Researcher: The target is a bacterial HEPN domain-containing protein.

Target sequence: MKNKDFEDCLKRQKLVKFTTAKKLTQKELKTAKEDLKTARESLRRGQDKWATIQAYYAMFHTARALLYSEGYREKSHYCLIVAMRAVFVEQGMLDVQLVEAFQTAKVLRENADYENEFSRASARELVDKAGKFLASAQEILGNLHEWSE

Starting minibinder: MDPEEIIRKFAKLNPEDQDYFLDVFEMYKIKYFIYRQLVERSEGSGEGSEELEALKDYLESIHQELLEVLEEN

A model of the two together, with the target as the first chain:
């Protein structure tokens, strides 16, 4: 399938081949797991703002792990999203709702400095989506370890 | 790179690169906060920890990413 936004990101060098990216895949997954753990602790303690922010970064590191496993590195958030859609969602490997949750989380994280109240329901949903995103990424990466003919 | 040069280079970035820089910088800020809390909790013991050293290495990695964004223009 041809994805013009993906090709544009390559042309603009905001997605680049990165020979050591595959070595960093597990580091990104470990960081995502730590952020998710912290997000769940924040949610349990009623710290909805922190839970939202930490869920966002769990998703960010999850997305990086997926991208790095393909031997690419992002140089913009937009092109990270384009890659998630083109390489994983459009290929039927990743639920588009998880990428949409990641985009929503960025907006909410950007607003965190200006708002004193966050919805507990929204924070819980983002933490849940971050957990699903990470689990889906681990499944995808486990399948990529298998030899393909 | 000194603070004044960082601000000048940031101001010259296009909006997409500014957004990415700020996104990565927020990540640095949050991890630095965690790092400081961990340092404060360990000050009575006199012992470093693997978690503290891993977090220091991670902060340095993020710092290098930020410098790379500034050099792309």
């Amino acid at each position: 399938m041809k994805n013009k936004d993906f090709e544009d990101c390559l042309k603009r060098q905001k997605l680049v081949k990165f020979t050591t990216a595959k070595k960093l895949t597990q580091k990104e997954l470990k960081t995502a797991k730590e952020d998710l753990k912290t997000a769940r602790e924040s949610l349990r303690r009623g710290q909805d703002k922190w839970a939202t922010i930490q869920a966002y970064y769990a998703m960010f590191h999850t997305a990086r792990a997926l991208l790095y496993s393909e031997g690419y590195r992002e140089k913009s958030h937009y092109c990270l999203i384009v890659a998630m859609r083109a390489v994983f969602v459009e290929q039927g490997m990743l639920d588009v709702q998880l990428v949409e949750a990641f985009q929503t989380a960025k907006v909410l994280r950007e607003n965190a400095d200006y708002e004193n109240e966050f919805s507990r329901a929204s924070a819980r949903e983002l933490v849940d989506k971050a957990g699903k995103f990470l689990a889906s990424a681990q499944e995808i990466l486990g399948n990529l370890h298998e030899w393909s003919e | 790179m000194d603070p004044e040069e960082i601000i000048r280079k940031f101001a010259k970035l296009n909006p997409e690169d500014q957004d990415y820089f700020l996104d990565v910088f927020e990540m640095y800020k949050i991890k630095y906060f965690i790092y400081r809390q961990l340092v404060e909790r360990s000050e009575g013991s006199g012992e470093g920890s693997e978690e503290l050293e891993a977090l220091k290495d991670y902060l340095e990695s993020i710092h290098q990413e930020l410098l790379e964004v500034l050099e792309e223009n």

Modeller: Every structure and binding outcome discussed here comes from computational prediction rather than measurement.

Researcher: What does D23F+Y58Q do to the starting design?

Modeller: It is expected to leave affinity about the same, so the start remains the current lead. In the binder's second helix, Asp23 hydrogen-bonds to target Tyr56 and Tyr57 and forms a salt bridge with Arg109. Phe23 trades these links for packing against target Tyr56, Phe60 and His77. In the third helix, Gln58 keeps tyrosine's contact with target Thr31 but loses His61. Gains and losses may cancel.

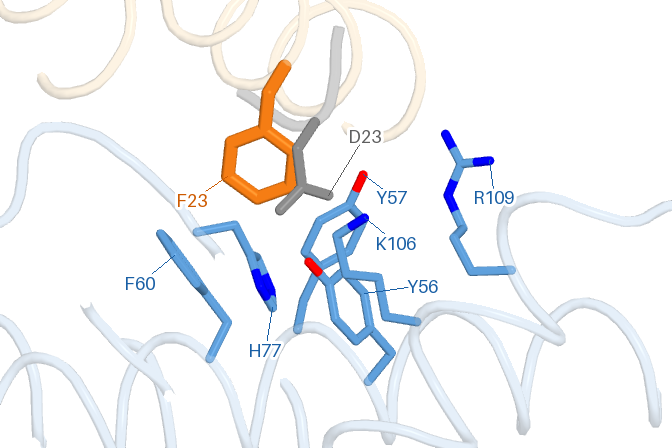
D23F near target Tyr56, Phe60, His77 and Arg109, with the old side chain gray, the new one orange and target residues blue. Each close-up shows one of several predicted models, with close polar atoms joined by dashes; the discussion ignores those that don't recur across predictions.

Researcher: How about G44H+E65D?

Modeller: That pair is expected to hurt. Binder position 44, in a loop, has no lasting target contact as either residue. In the third helix, Asp65 keeps glutamate's salt bridge to target Arg64 and adds Arg73, while binder Asp23 loses a backbone hydrogen bond to target Tyr57. These contacts don't readily explain the decline.

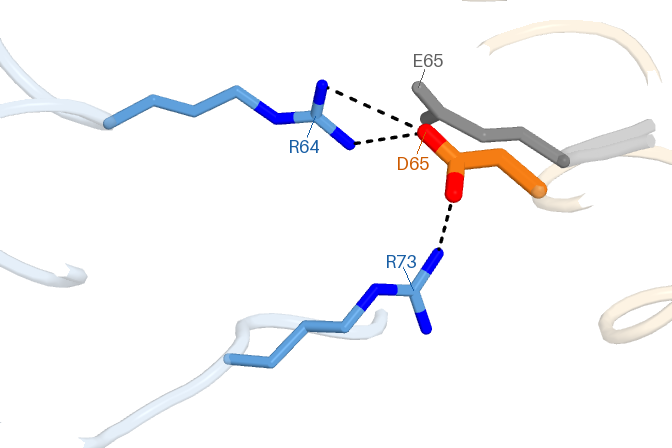
E65D with target Arg64 and Arg73.

Researcher: And D23R+M27K, both in the second helix?

Modeller: The predicted effect is strongly negative, and the binder can no longer be placed reliably. Its Met27 normally lies against target Tyr57, Phe60 and His61, and its Asp23 pairs with target Arg109. Two positive charges probably suit this aromatic patch and the neighbouring arginine poorly.

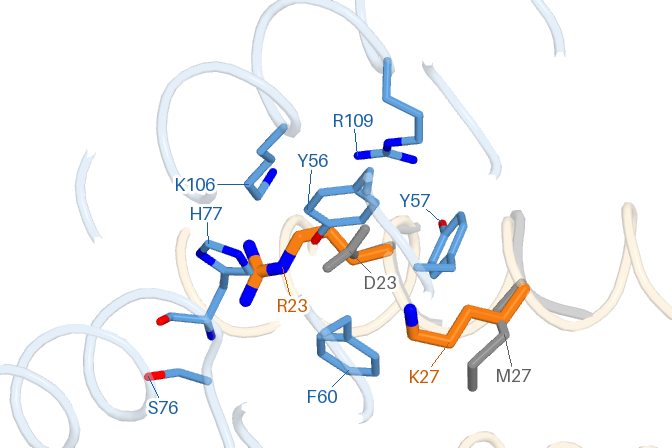
D23R+M27K laid onto the earlier design's pose, near target Tyr56, Tyr57, Phe60 and Arg109.

Researcher: What happens with D23F+E26D+E51R?

Modeller: This is expected to be a stronger binder, and it becomes the current lead. Phe23 again exchanges polar links for packing on target Tyr56, Phe60 and His77. One turn along, the shorter Asp26 eases glutamate's close approach to the like-charged target Asp113. In the third helix, position 51 had no stable contact, but arginine forms a salt bridge with target Glu34 and a hydrogen bond with Thr38, despite lying near Lys37. Better charge matching may contribute, though no single mutation can take the credit.

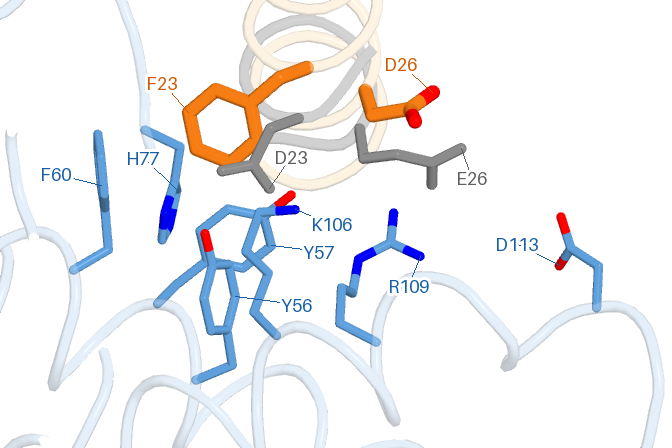
D23F+E26D with target Tyr56, Phe60, His77, Arg109 and Asp113.

Researcher: Building on that, what about Y20E+A54D+E68K?

Modeller: Together they are expected to reduce affinity. Tyr20, in the binder's second helix, hydrogen-bonds to target Arg64 and Glu74 and rests along Glu74, Lys75 and Ser76. Glutamate keeps only Lys75. In the third helix, Asp54 gains a salt bridge to target Lys30 that alanine could not make, but sits near the negative Glu34. Lys68 replaces a salt bridge to target Arg73 with a like-charge encounter. Each carries a plausible cost.

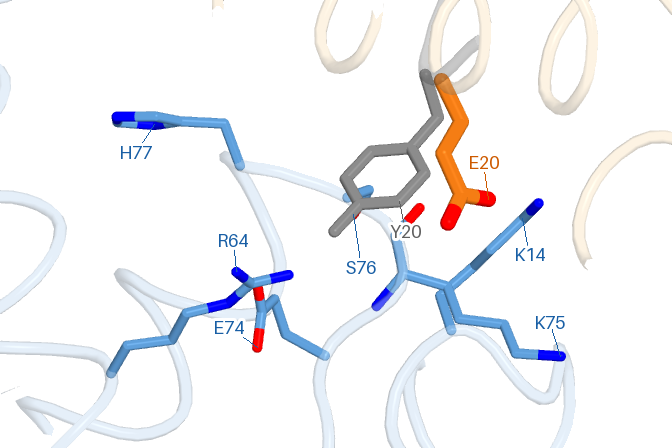
Y20E with target Arg64, Glu74, Lys75 and Ser76.

Researcher: Where does D17M+I30V+R51V land?

Modeller: Predicted binding is essentially unchanged, and the current lead stays. In the second helix, Met17 packs against target Lys14 in place of a salt bridge, and Val30 keeps target Tyr57 while exchanging Trp50 and Arg109 for Ile53. Val51 still touches target Glu34 without arginine's polar bonds, so those seem dispensable in this combination.

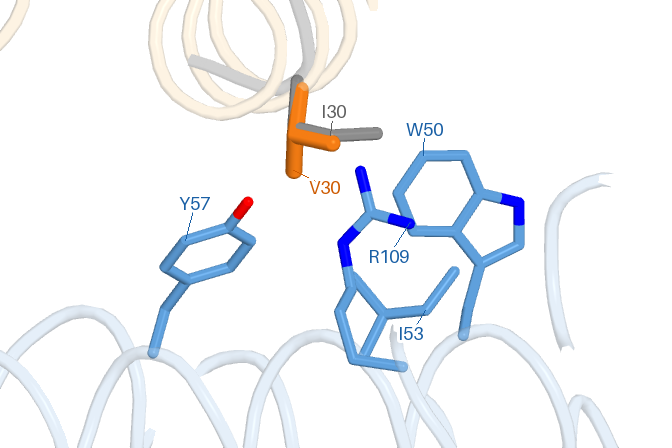
I30V with target Trp50, Ile53, Tyr57 and Arg109.

Researcher: What does the E50A+E65Q round show?

Modeller: The predicted effect is negative. Position 50, in the binder's third helix, holds no persistent contact before or after. Gln65 reduces the salt bridge with target Arg64 to a neutral hydrogen bond, and binder Ser61 loses its hydrogen bond to target Lys27. The lost charge pairing is a plausible cause.

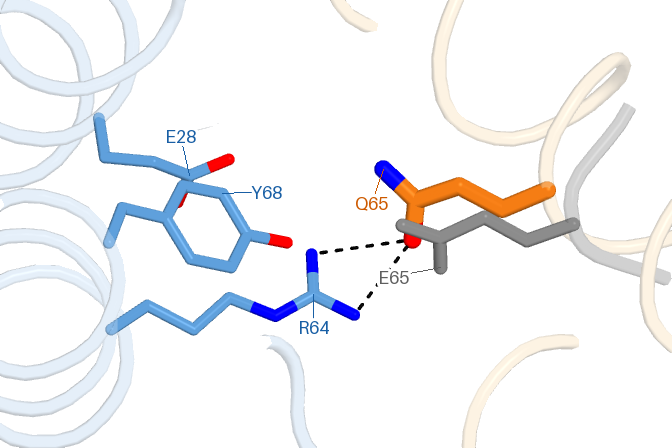
E65Q with target Glu28, Arg64 and Tyr68.

Researcher: And E68K+E72A, toward the binder's C-terminus?

Modeller: Little change in affinity is expected, so we keep the current lead. Lys68 gives up the salt bridge to target Arg73, and Ala72, in the terminal loop, gives up the one to target Lys75. Such peripheral pairs may be worth little, since water competes for exposed charges. This also hints that E68K was not the main cost alongside Y20E+A54D.

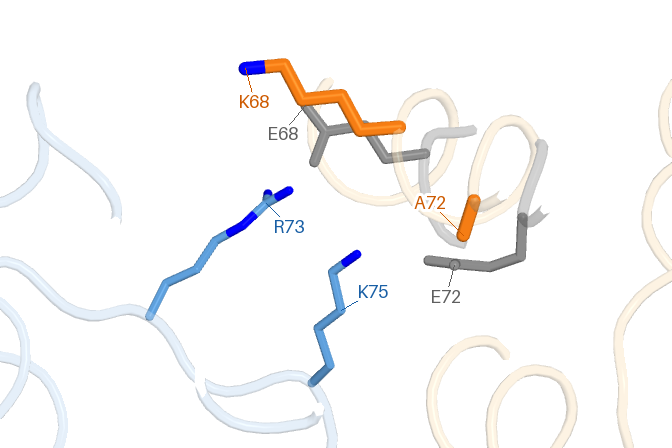
E68K+E72A with target Arg73 and Lys75.

Researcher: How does E16M+E50L fare?

Modeller: It is expected neither to help nor to hurt, and is not carried forward. In the second helix, Glu16 forms a salt bridge with target Arg12 and touches Lys14 and Ser76, whereas methionine retains only Lys14. Leu50 stays clear of the target. The Arg12 pairing appears optional here.

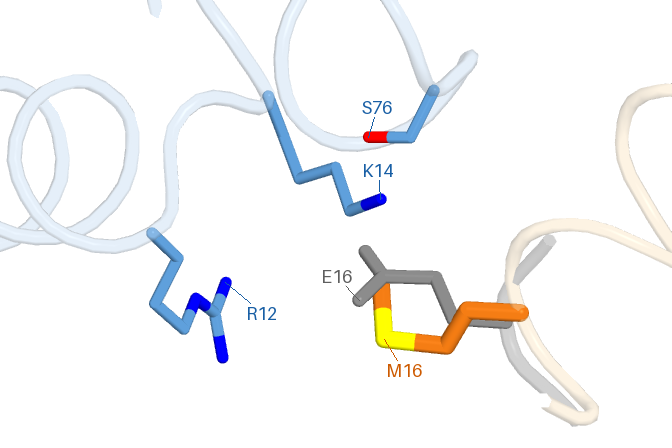
E16M with target Arg12, Lys14 and Ser76.

Researcher: What about S42A+R51L?

Modeller: This is expected to be a much weaker binder. Position 42, in the second helix, makes no sustained contact either way. Leu51 loses arginine's links to target Glu34 and Thr38, and binder Tyr58 comes away from target Glu28. Valine at 51 also lacked the polar bonds and was tolerated, although it still touched Glu34. The contacts therefore don't fully explain so large a drop.

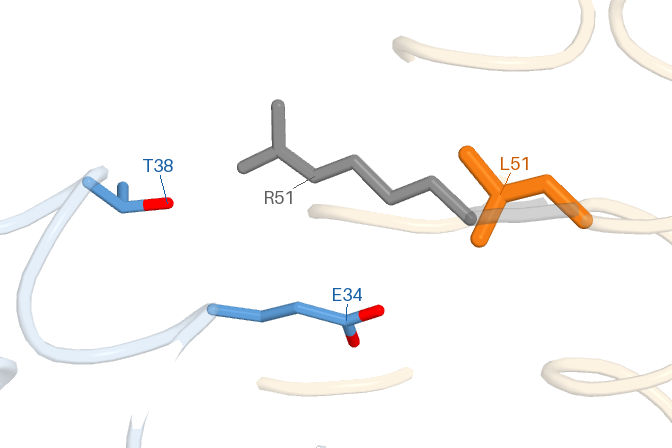
R51L with target Glu34 and Thr38.

Researcher: What comes of D26E+F33R+E65D?

Modeller: The combination is expected to reduce affinity. Glu26 turns a marginal contact with target Arg109 into a salt bridge. Further along the second helix, Arg33 lies against target Trp50, as phenylalanine did. Asp65 again pairs with target Arg73 as well as Arg64. The contacts offer no clear cause, but E65D has now appeared in two unfavorable rounds, so extra salt bridges do not guarantee a predicted gain.

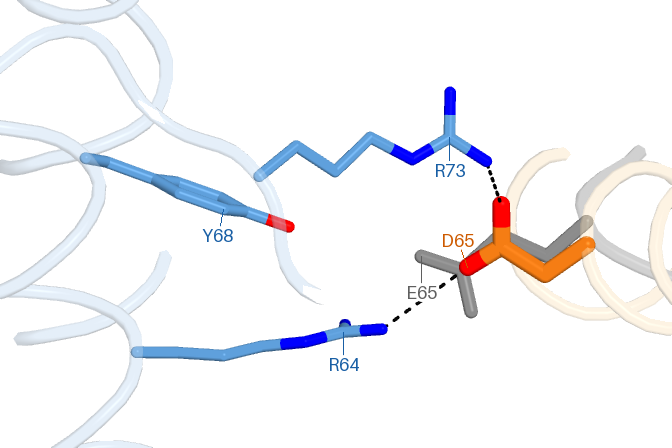
E65D with target Arg64, Tyr68 and Arg73.

Researcher: And E16Q+E65K+E72R?

Modeller: These are expected to hurt badly, leaving no dependable binding arrangement. In the current lead, the three glutamates pair with target Arg12, Arg64 and Lys75, respectively. Removing the charge at 16 or 72 was tolerated earlier, but neutralizing one and reversing two probably makes this basic region of the target repel the binder.

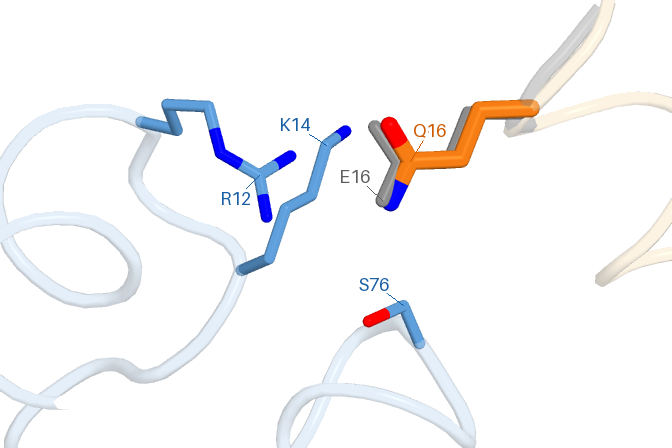
E16Q laid onto the earlier design's pose, near target Arg12, Lys14 and Ser76.

Researcher: What is the effect of F23I+E50M?

Modeller: Affinity is expected to stay roughly level, and the current lead stands. Ile23 keeps phenylalanine's packing on target Tyr56, Phe60 and His77 and adds contact with Tyr57, while binder Lys31 loses target His61. Met50 does not engage the target. The patch apparently accepts a branched hydrophobic side chain as well as a ring.

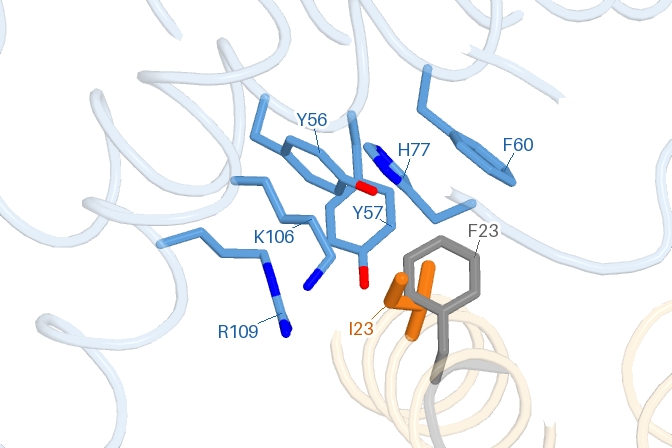
F23I with target Tyr56, Tyr57, Phe60 and His77.

Researcher: How about E16R+Y20H?

Modeller: A weaker binder is expected. Arg16 loses glutamate's contacts with target Arg12, Lys14 and Ser76. His20 packs on target Lys75 and hydrogen-bonds to its backbone, but lacks tyrosine's bonds to Arg64 and Glu74. Either the smaller ring or the positive charge near basic residues could be responsible.

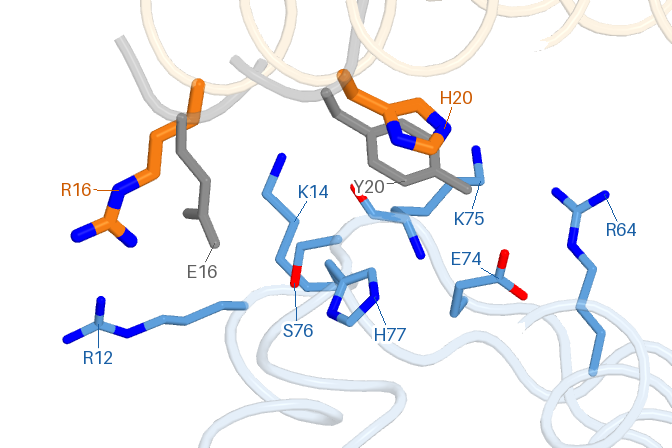
E16R+Y20H with target Arg12, Lys14, Arg64, Glu74, Lys75 and Ser76.

Researcher: What does I30F+I34E do in the second helix?

Modeller: It is expected to enhance affinity, making this the current lead. Ile30 touched target Trp50, Tyr57 and Arg109, while the larger Phe30 spreads across Trp50, Ile53, Gln54 and Tyr57. Binder Ile34 only grazed target Gln54, but glutamate hydrogen-bonds to it and packs on Trp50, despite the nearby negative Asp35. Backbone hydrogen bonds also appear, linking binder Asp26 with target Arg109 and binder Met27 with target Tyr57. The pair may seat the helix more snugly.

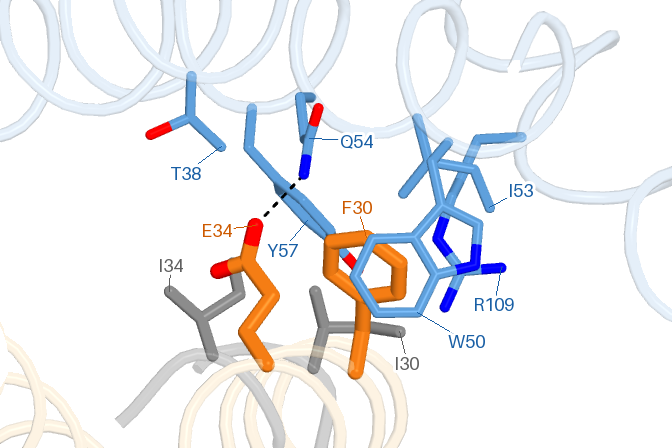
I30F+I34E with target Trp50, Ile53, Gln54, Tyr57 and Arg109.

Researcher: From there, what about D26L+E72Q?

Modeller: The predicted effect is negative. Leu26 escapes the like charge of target Asp113 and packs on Arg109, but the backbone hydrogen bond there disappears. Gln72 loses the salt bridge to target Lys75, and binder Glu34 loses its bond to target Gln54. Since alanine at 72 was tolerated earlier, position 26 is the likelier cause.

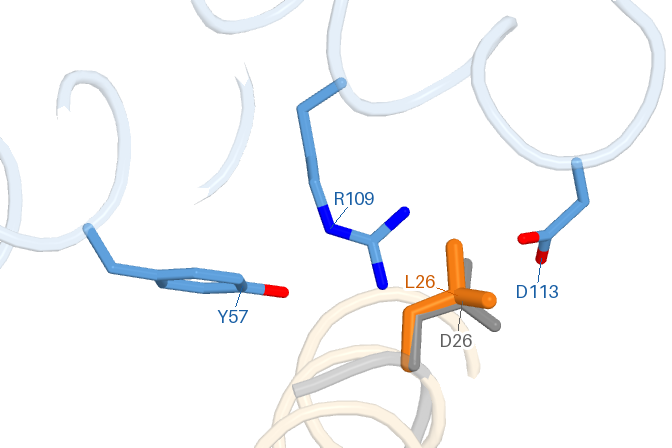
D26L with target Tyr57, Arg109 and Asp113.

Researcher: And Y20Q+F30Y?

Modeller: That round is expected to hurt. Like glutamate before it, Gln20 retains only target Lys75 from tyrosine's network. Tyr30 keeps target Trp50, Ile53 and Tyr57 but loses Gln54, and the backbone hydrogen bonds at binder positions 26 and 27 vanish. The added hydroxyl may fit poorly, though losing Tyr20 could be enough.

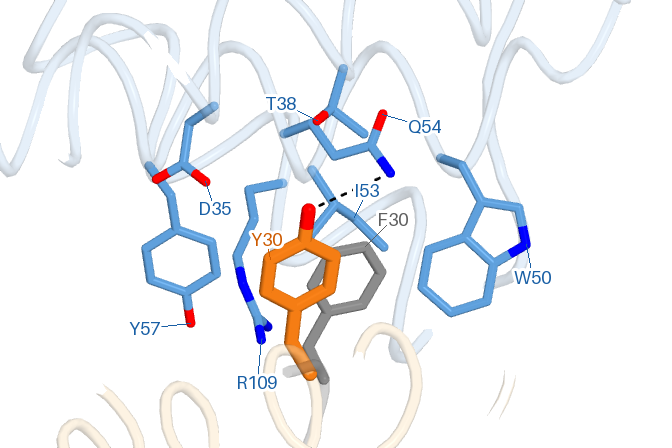
F30Y with target Trp50, Ile53, Gln54 and Tyr57.

Researcher: What happens with A54S+Y58Q in the third helix?

Modeller: The pair is expected to help and is carried forward as the current lead. Ala54 hardly reached target Glu34, whereas serine's hydroxyl hydrogen-bonds to it. Gln58 keeps target Thr31 but gives up tyrosine's hydrogen bonds to Asp35 and His61. Meanwhile, binder Lys31 bonds to target His61, and binder Arg51 forms salt bridges with target Glu34 and Asp35. Removing the bulky ring may let these neighbours settle against the acidic patch, though the two mutations' effects can't be separated.

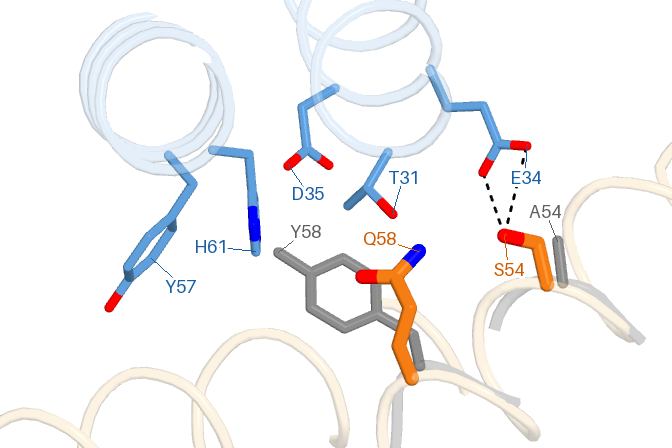
A54S+Y58Q with target Thr31, Glu34, Asp35 and His61.

Researcher: How does F30L+E68D compare?

Modeller: It is expected to be a weaker binder, so it is set aside. Leu30 keeps target Ile53 and Tyr57 and touches Arg109, but loses Trp50 and Gln54. The backbone hydrogen bonds at binder positions 26 and 27 disappear again. The shorter Asp68 no longer pairs with target Arg73, a loss tolerated earlier, which points toward the missing ring at 30.

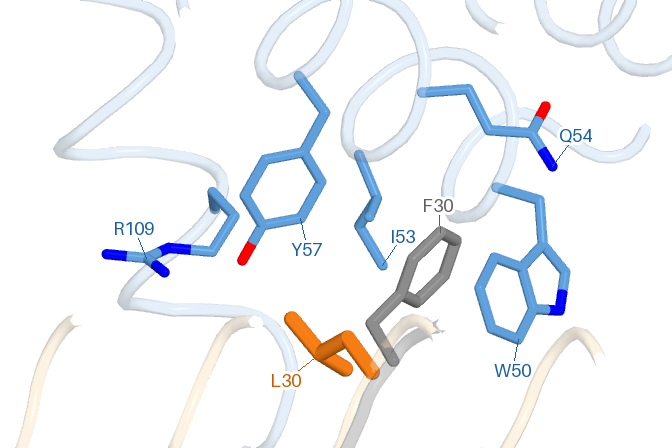
F30L with target Trp50, Ile53, Gln54, Tyr57 and Arg109.

Researcher: Which design comes out best overall?

Modeller: The one carrying D23F+E26D+I30F+I34E+E51R+A54S+Y58Q. It is expected to be a much stronger binder than the start, and its interface is predicted with confidence.

Final sequence: MDPEEIIRKFAKLNPEDQDYFLFVFDMYKFKYFEYRQLVERSEGSGEGSERLESLKDQLESIHQELLEVLEEN

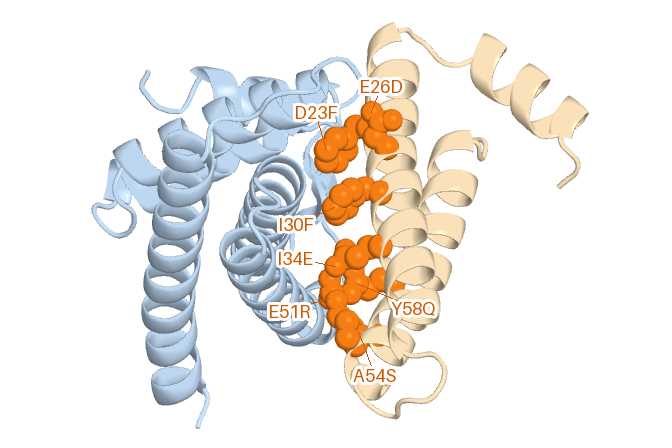
The whole final complex, with the target pale blue, the binder pale orange and side chains that differ from the start as orange spheres.

Researcher: What does this target want from a binder?

Modeller: The predictions favor a hydrophobic core along the binder's second helix: phenylalanine or isoleucine at 23 against target Tyr56, Phe60 and His77, methionine at 27 against Tyr57 and Phe60, and phenylalanine at 30 across Trp50, Ile53 and Tyr57. Beside that core, they favor binder Asp26 near target Arg109, Glu34 against target Trp50, and Tyr20 linking target Arg64 and Glu74.

Around the edges, they favor matched charges and modest polar groups. Binder Lys31, Arg51 and Ser54 meet the target's acidic Glu34 and Asp35, with Gln58 alongside, while binder Glu65 meets target Arg64. Binder positions 16, 17, 68 and 72 look more forgiving, and 50 makes little direct contribution.

The predictions argue against positive charges at both 23 and 27, several charge reversals facing the target's basic region, leucine at 51, and replacing Tyr20, Phe30 or Glu65. Because every round combines mutations, these preferences for individual positions remain inferences.